# Substitutions in a minibinder against TrmO

The starting design, an 86-residue minibinder, sat with its fourth strand paired to a strand of the target, the tRNA methyltransferase TrmO from unclassified Candidatus Bathyarchaeota. All structures and binding effects here were predicted, not measured, and may be mistaken.

Target sequence: MRGEVCFIGKVTRVEEDLSTIEVLPEYRDGLYRLSEHKHIVVLYWFHLRDDKKHRGTLQVVPRRHGETELRGVFASHSPSRPNPIGLTEVELLSVEGCTLTVRGLDALVDSPIVDIKPVSKGEDR

Starting binder sequence: GLEEIIREIEETIAELAPISERVAKEIVPKNYVLKGKRIQVKWDEEIGQIVIIFTYLFEDSNGNTITVVFEIPLGDDDLFLQSVTN

Structure prediction before any mutation:
Amino acid sequence: MRGEVCFIGKVTRVEEDLSTIEVLPEYRDGLYRLSEHKHIVVLYWFHLRDDKKHRGTLQVVPRRHGETELRGVFASHSPSRPNPIGLTEVELLSVEGCTLTVRGLDALVDSPIVDIKPVSKGEDR
Amino acid sequence: GLEEIIREIEETIAELAPISERVAKEIVPKNYVLKGKRIQVKWDEEIGQIVIIFTYLFEDSNGNTITVVFEIPLGDDDLFLQSVTN
């Protein structure tokens, strides 16, 4: 059995460390009070890795930071994985209607947005 | 340009060939011995990109074989373990 993901928006502009996210009008009400949060988590789609070769990858050797060991993709940040979802905590600079301006998003222009969540401030658990 | 692409391929091979060989030896049972290796550079039609392929053939004393294949599309950050087949 499979679930479905509906993209709620996309990255429309990237200028240095600033990105613009346009949320589809049908999800506008989901942005209510988002501006109360200084930081949010953006889940986005690696649309350039959405093919059989990349999505069929389960184990990688990451090349970064001197890493030379084989890791399962779930024990790594590899964008080559069964569901090519990126996850980045970003600074939320503004919400204007369906337009978000954020700092620190590493998604390319045209990257679909899967979901947005606030970063819980002051909670320790 | 073409010169930059060739250099990127050569640098990627130089970096990842020893890593892939070591990892291949680590994941096969210790009674298997490396008997062959091959490096290929191919165009992958599905992704529209050059792919570098590292293939390692292992054999035990009974003639059983294991083939380990790694791949990396040019420019990717990660070396993929494509298959382990016997």

Binder L79 and L81 made backbone hydrogen bonds to target V61 and Q59, while binder F80 rested against target H54, T57 and S80. The binder's first helix lay along target R63, T68, E69 and L70, and its acidic residues formed salt bridges with target R49, K53 and R63. Each round was compared with the parent, the best design up to that point.

## Round 1: V23L/L79I

V23L/L79I sharply decreased predicted affinity and was discarded. In the parent, helix residue V23 touched target L70, and strand residue L79 both paired with and packed against target V61. The variant could not be placed reliably on the target, so neither its contacts nor the responsible substitution could be identified.

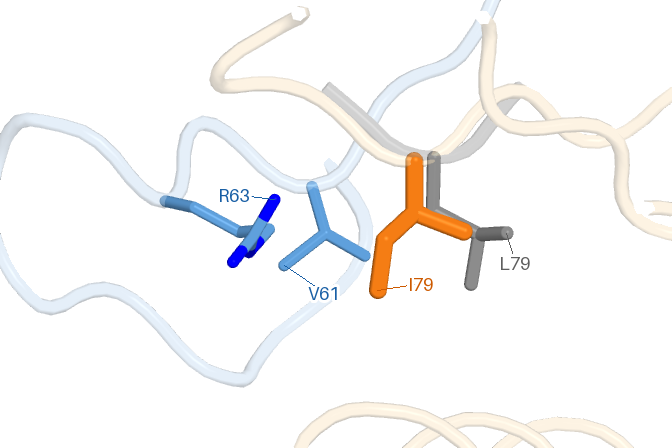
L79I near target V61 and R63, with the old side chain gray, the new one orange and target residues blue. These views use one predicted model apiece and draw its polar contacts as dashes; the text counts only contacts that most of the models share.

## Round 2: E15Y/F80N

E15Y/F80N was inferior by the score. On the helix, tyrosine replaced a salt bridge to target R63 with simple packing. On the strand, N80 hydrogen-bonded to target S80 and still touched T57, but no longer reached H54. Binder D77 also lost its backbone bond to target R63. Lost charge pairing, reduced nonpolar coverage or both may have mattered.

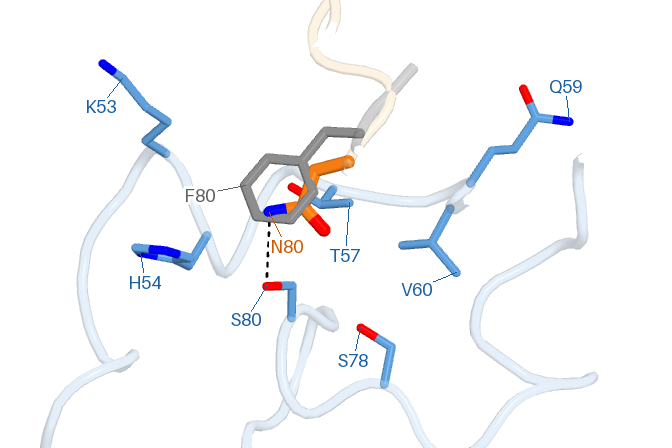
F80N with target K53, H54, T57 and S80 among its neighbors.

## Round 3: E15N/E71D

E15N/E71D was computed to be unfavorable. The shorter, neutral N15 only grazed target R63, whereas D71, on the third strand, preserved the salt bridge to target K53. This pointed tentatively to position 15, although binder D44 also stopped packing against that lysine.

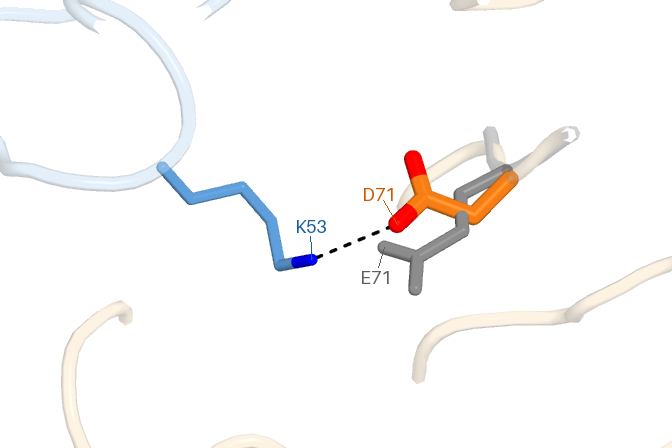
E71D beside target K53.

## Round 4: F80M

Predicted affinity increased with F80M, which became the parent. Methionine kept the ring's contacts with target H54, T57 and S80 and added K53, which binder I47 ceased to touch. A flexible nonpolar chain may have fitted this uneven surface better than a rigid ring.

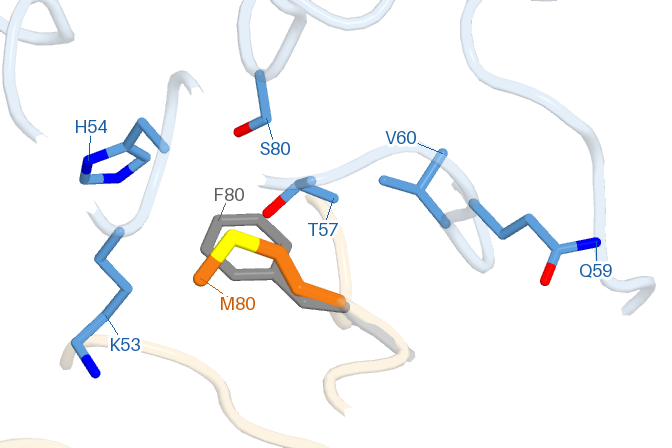
F80M amid target K53, H54, T57 and S80.

## Round 5: R7K

R7K left predicted affinity essentially unchanged and was not retained. The exchange conserved a positive charge on the first helix, at a position where neither side chain made lasting contact with the target.

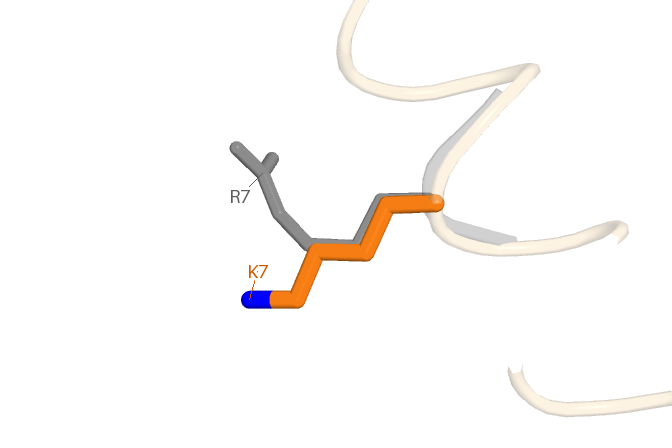
R7K, with no target residue close enough to draw.

## Round 6: G1S/E10R

G1S/E10R was comparable to the parent by the score and was set aside. The N-terminal residue and helix position 10 both stayed clear of the target, which probably explained why even a charge reversal was tolerated.

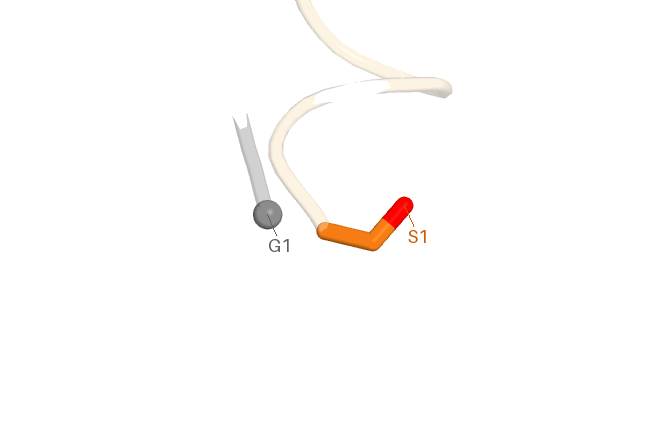
G1S, with no target residue in drawing range.

## Round 7: E15M/L81F

Predicted affinity decreased with E15M/L81F. F81 retained leucine's backbone bond to target Q59 and its packing on Q59 and L70. M15 lay against target R63 but could not pair with its charge. Each E15 replacement so far had removed this salt bridge and fared worse, suggesting that the acid mattered, though each came with a second substitution.

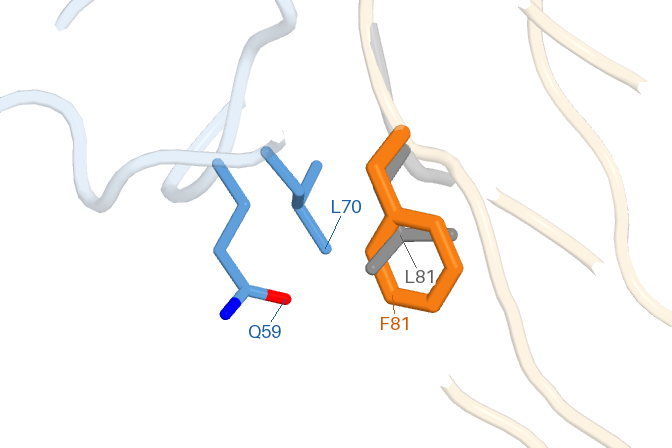
L81F next to target Q59 and L70.

## Round 8: I47K/D76K

I47K/D76K was computed to be strongly unfavorable. Loop residue K47 gained a salt bridge to target D51 and a hydrogen bond to the backbone of target L48. In another loop, K76 kept its backbone bond to target R63 but lost aspartate's salt bridge to R49 and hydrogen bond to H54. Placing a positive charge near that arginine plausibly outweighed the gains.

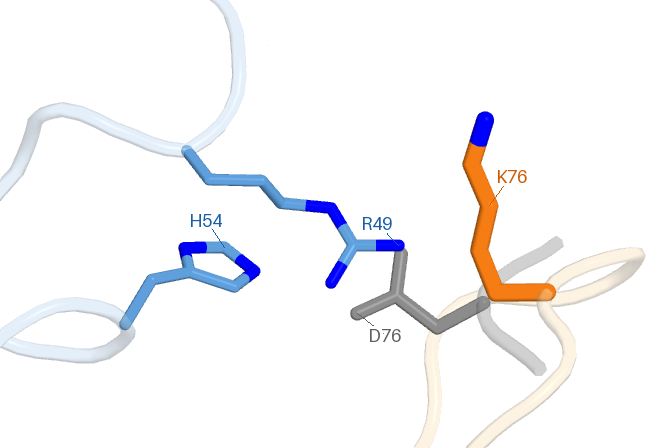
D76K near target R49 and H54.

## Round 9: I47G

I47G alone was inferior by the score. Isoleucine had packed against target D51, while glycine made no persistent contact. Removing the side chain may have cost surface coverage, or left the binder loop too flexible.

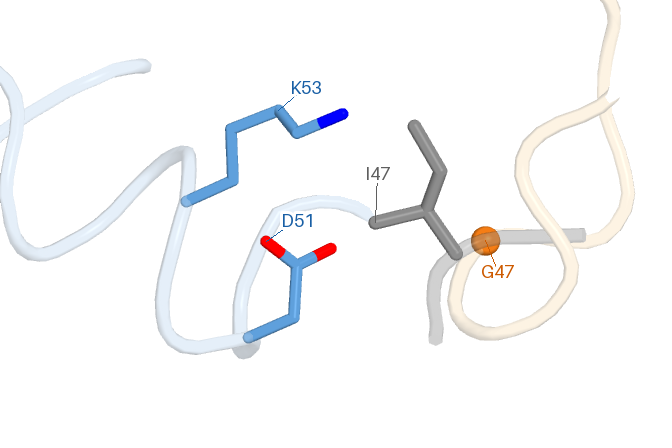
I47G near target D51 and K53.

## Round 10: V23W/M80D

A large decrease in predicted affinity followed V23W/M80D. The bulky W23 touched target E69 and L70 and hydrogen-bonded to the T68 backbone, but binder L81 lost contact with target L70. D80, like asparagine earlier, bonded to target S80 and touched T57, giving up H54 and K53. Crowding at the helix and a short, charged group at a packing site were both possible causes.

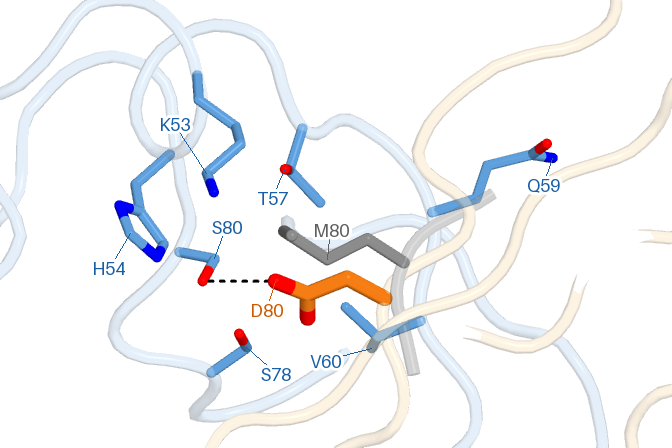
M80D among target K53, H54, T57 and S80.

## Round 11: L79Q/L81P

L79Q/L81P was far inferior by the score, and no dependable binding arrangement emerged. Both leucines had paired with the target strand, at V61 and Q59. Proline lacks a backbone amide hydrogen and probably disrupted that pairing, while glutamine made the side chain facing target V61 polar. Their effects could not be separated.

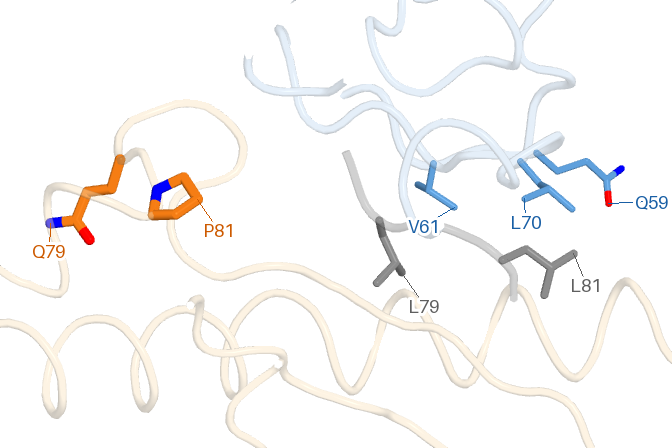
L79Q/L81P laid onto the parent's pose, beside target Q59, V61 and L70.

## Round 12: R22N/I72L

R22N/I72L was computed to be roughly neutral, so the parent stayed. Helix residue R22 had hydrogen-bonded to the backbone and side chain of target T68, and N22 made no stable contact. Strand position 72 only brushed target R63 with either side chain. The arginine's bonds therefore appeared dispensable, perhaps because water could replace them.

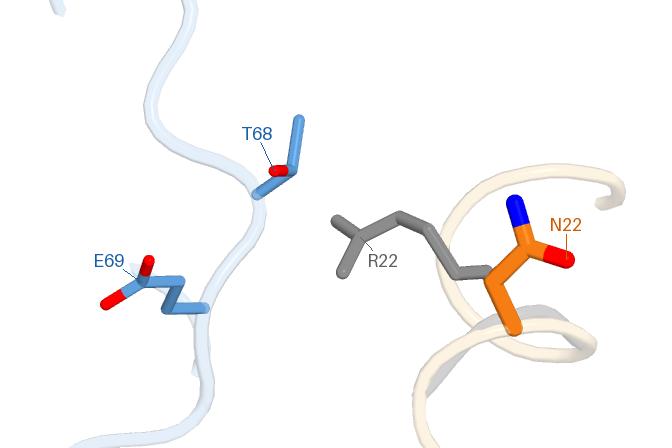
R22N near target T68 and E69.

## Round 13: D78E

Predicted affinity hardly moved with D78E, which was not kept. On the fourth strand, glutamate preserved packing on target V60 and a hydrogen bond to S78, added a bond to S80, and packed on S78 instead of P62. The site seemed to accommodate either acid.

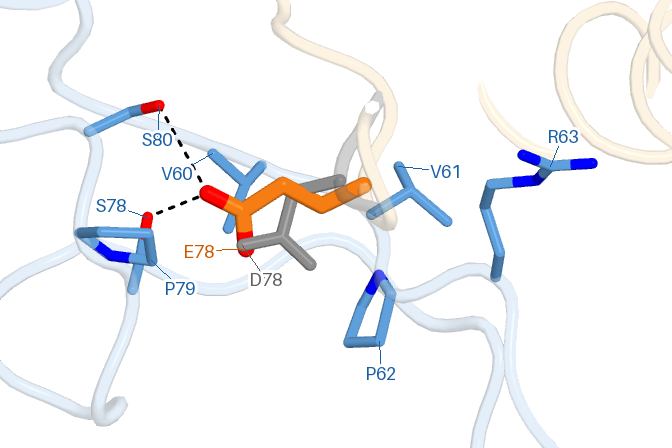
D78E with target V60, P62, S78 and S80 nearby.

## Round 14: I6E/P73G

I6E/P73G was superior by the score and became the parent. Helix position 6 lay away from the target before and after, and G73, on the third strand, lost proline's marginal contact with target H54. Binder E71 gained packing on target K53, but binder I47, D76 and M80 lost contacts with target D51, H54 and K53, respectively. These changes did not explain the gain, which may have involved the binder's own conformation.

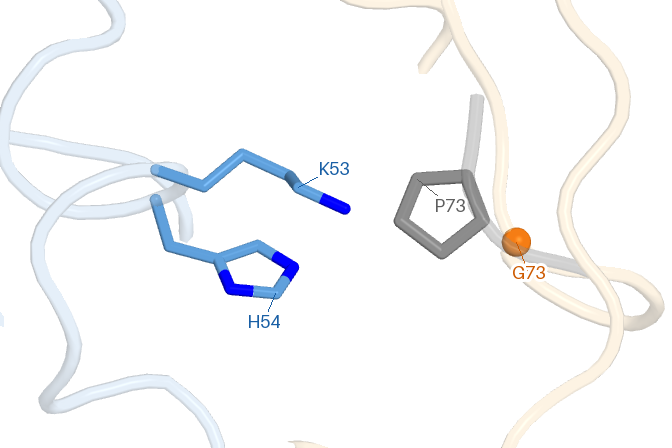
P73G near target K53 and H54.

## Round 15: V23A/D78E

V23A/D78E decreased predicted affinity. The small A23 scarcely reached target L70, although binder I27 now touched it. E78 still bonded to target S78 but lacked the salt bridge to R49 and the bond to S80 that D78 made in this parent. Because D78E had been neutral earlier, reduced helix packing was the likelier cause, though the parent had since changed.

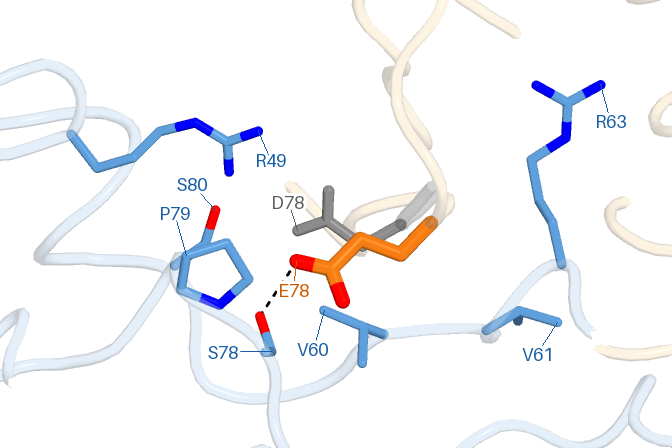
D78E with target R49, V60, S78 and S80 nearby.

## Round 16: L79V

L79V was about equal to the parent by the score and was not adopted. Valine maintained the backbone pairing with target V61 but no longer packed against it, while binder V23 gained that contact, possibly compensating. Since valine is beta-branched like isoleucine, branching alone was unlikely to explain round 1.

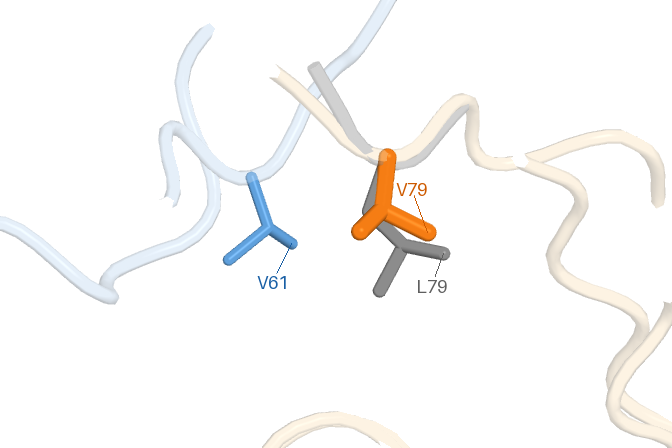
L79V opposite target V61.

## Round 17: D78N/Q82M

D78N/Q82M, both on the fourth strand, was computed to be favorable and was carried forward. N78 packed on target V60 and S78 but lost the salt bridge to R49 and the hydrogen bonds to S78 and S80. M82 lay against target K53, as glutamine had, and binder V23 and I27 gained contacts with target V61 and L70, respectively. Neutral asparagine may have been easier to bury, or methionine may have suited the lysine's hydrocarbon stem; neither was tested alone.

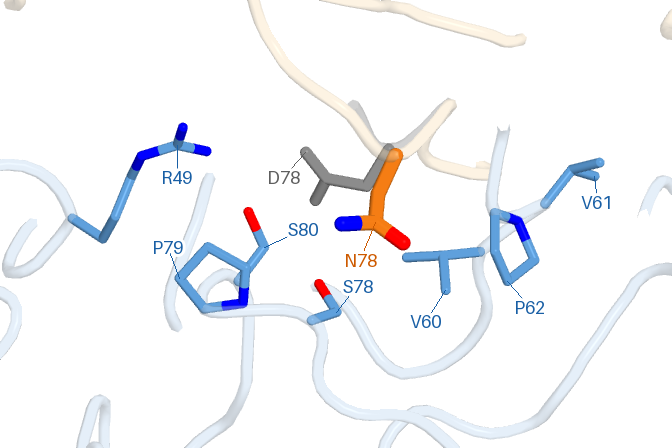
D78N with target R49, V60, S78 and S80 nearby.

## The final design

The best design carried I6E/P73G/D78N/F80M/Q82M. It was far superior to the start by the score, and its interface was predicted with confidence.

Final binder sequence: GLEEIEREIEETIAELAPISERVAKEIVPKNYVLKGKRIQVKWDEEIGQIVIIFTYLFEDSNGNTITVVFEIGLGDDNLMLMSVTN

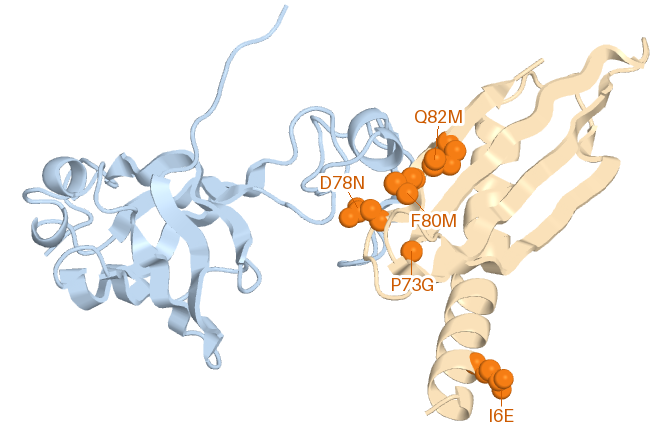
The final complex, with the target pale blue, the binder pale orange and side chains that differ from the start as orange spheres.

## What the predictions favored

The predictions favored a binder strand paired through positions 79 and 81 with target V61 and Q59. Leucine served at both, and valine was tolerated at 79. Methionine was preferred at 80, against target H54, T57 and S80, as the only gain traced to a single substitution. Asparagine at 78 with methionine at 82 was favorable as a pair, as was glutamate at 6 with glycine at 73.

Around this strand, the better designs kept acids at binder positions 15 and 76 facing target R63 and R49, and at 44 and 71 facing target K53. They also kept valine at 23 against target L70 and isoleucine in the loop at 47. The changes tried at 1, 7, 10, 22 and 72 mattered little.

Glycine at 47 was disfavored on its own. Evidence from paired substitutions also argued against proline in the pairing strand, short polar side chains at 80, lysine at 76, loss of the acid at 15, and larger or smaller residues at 23.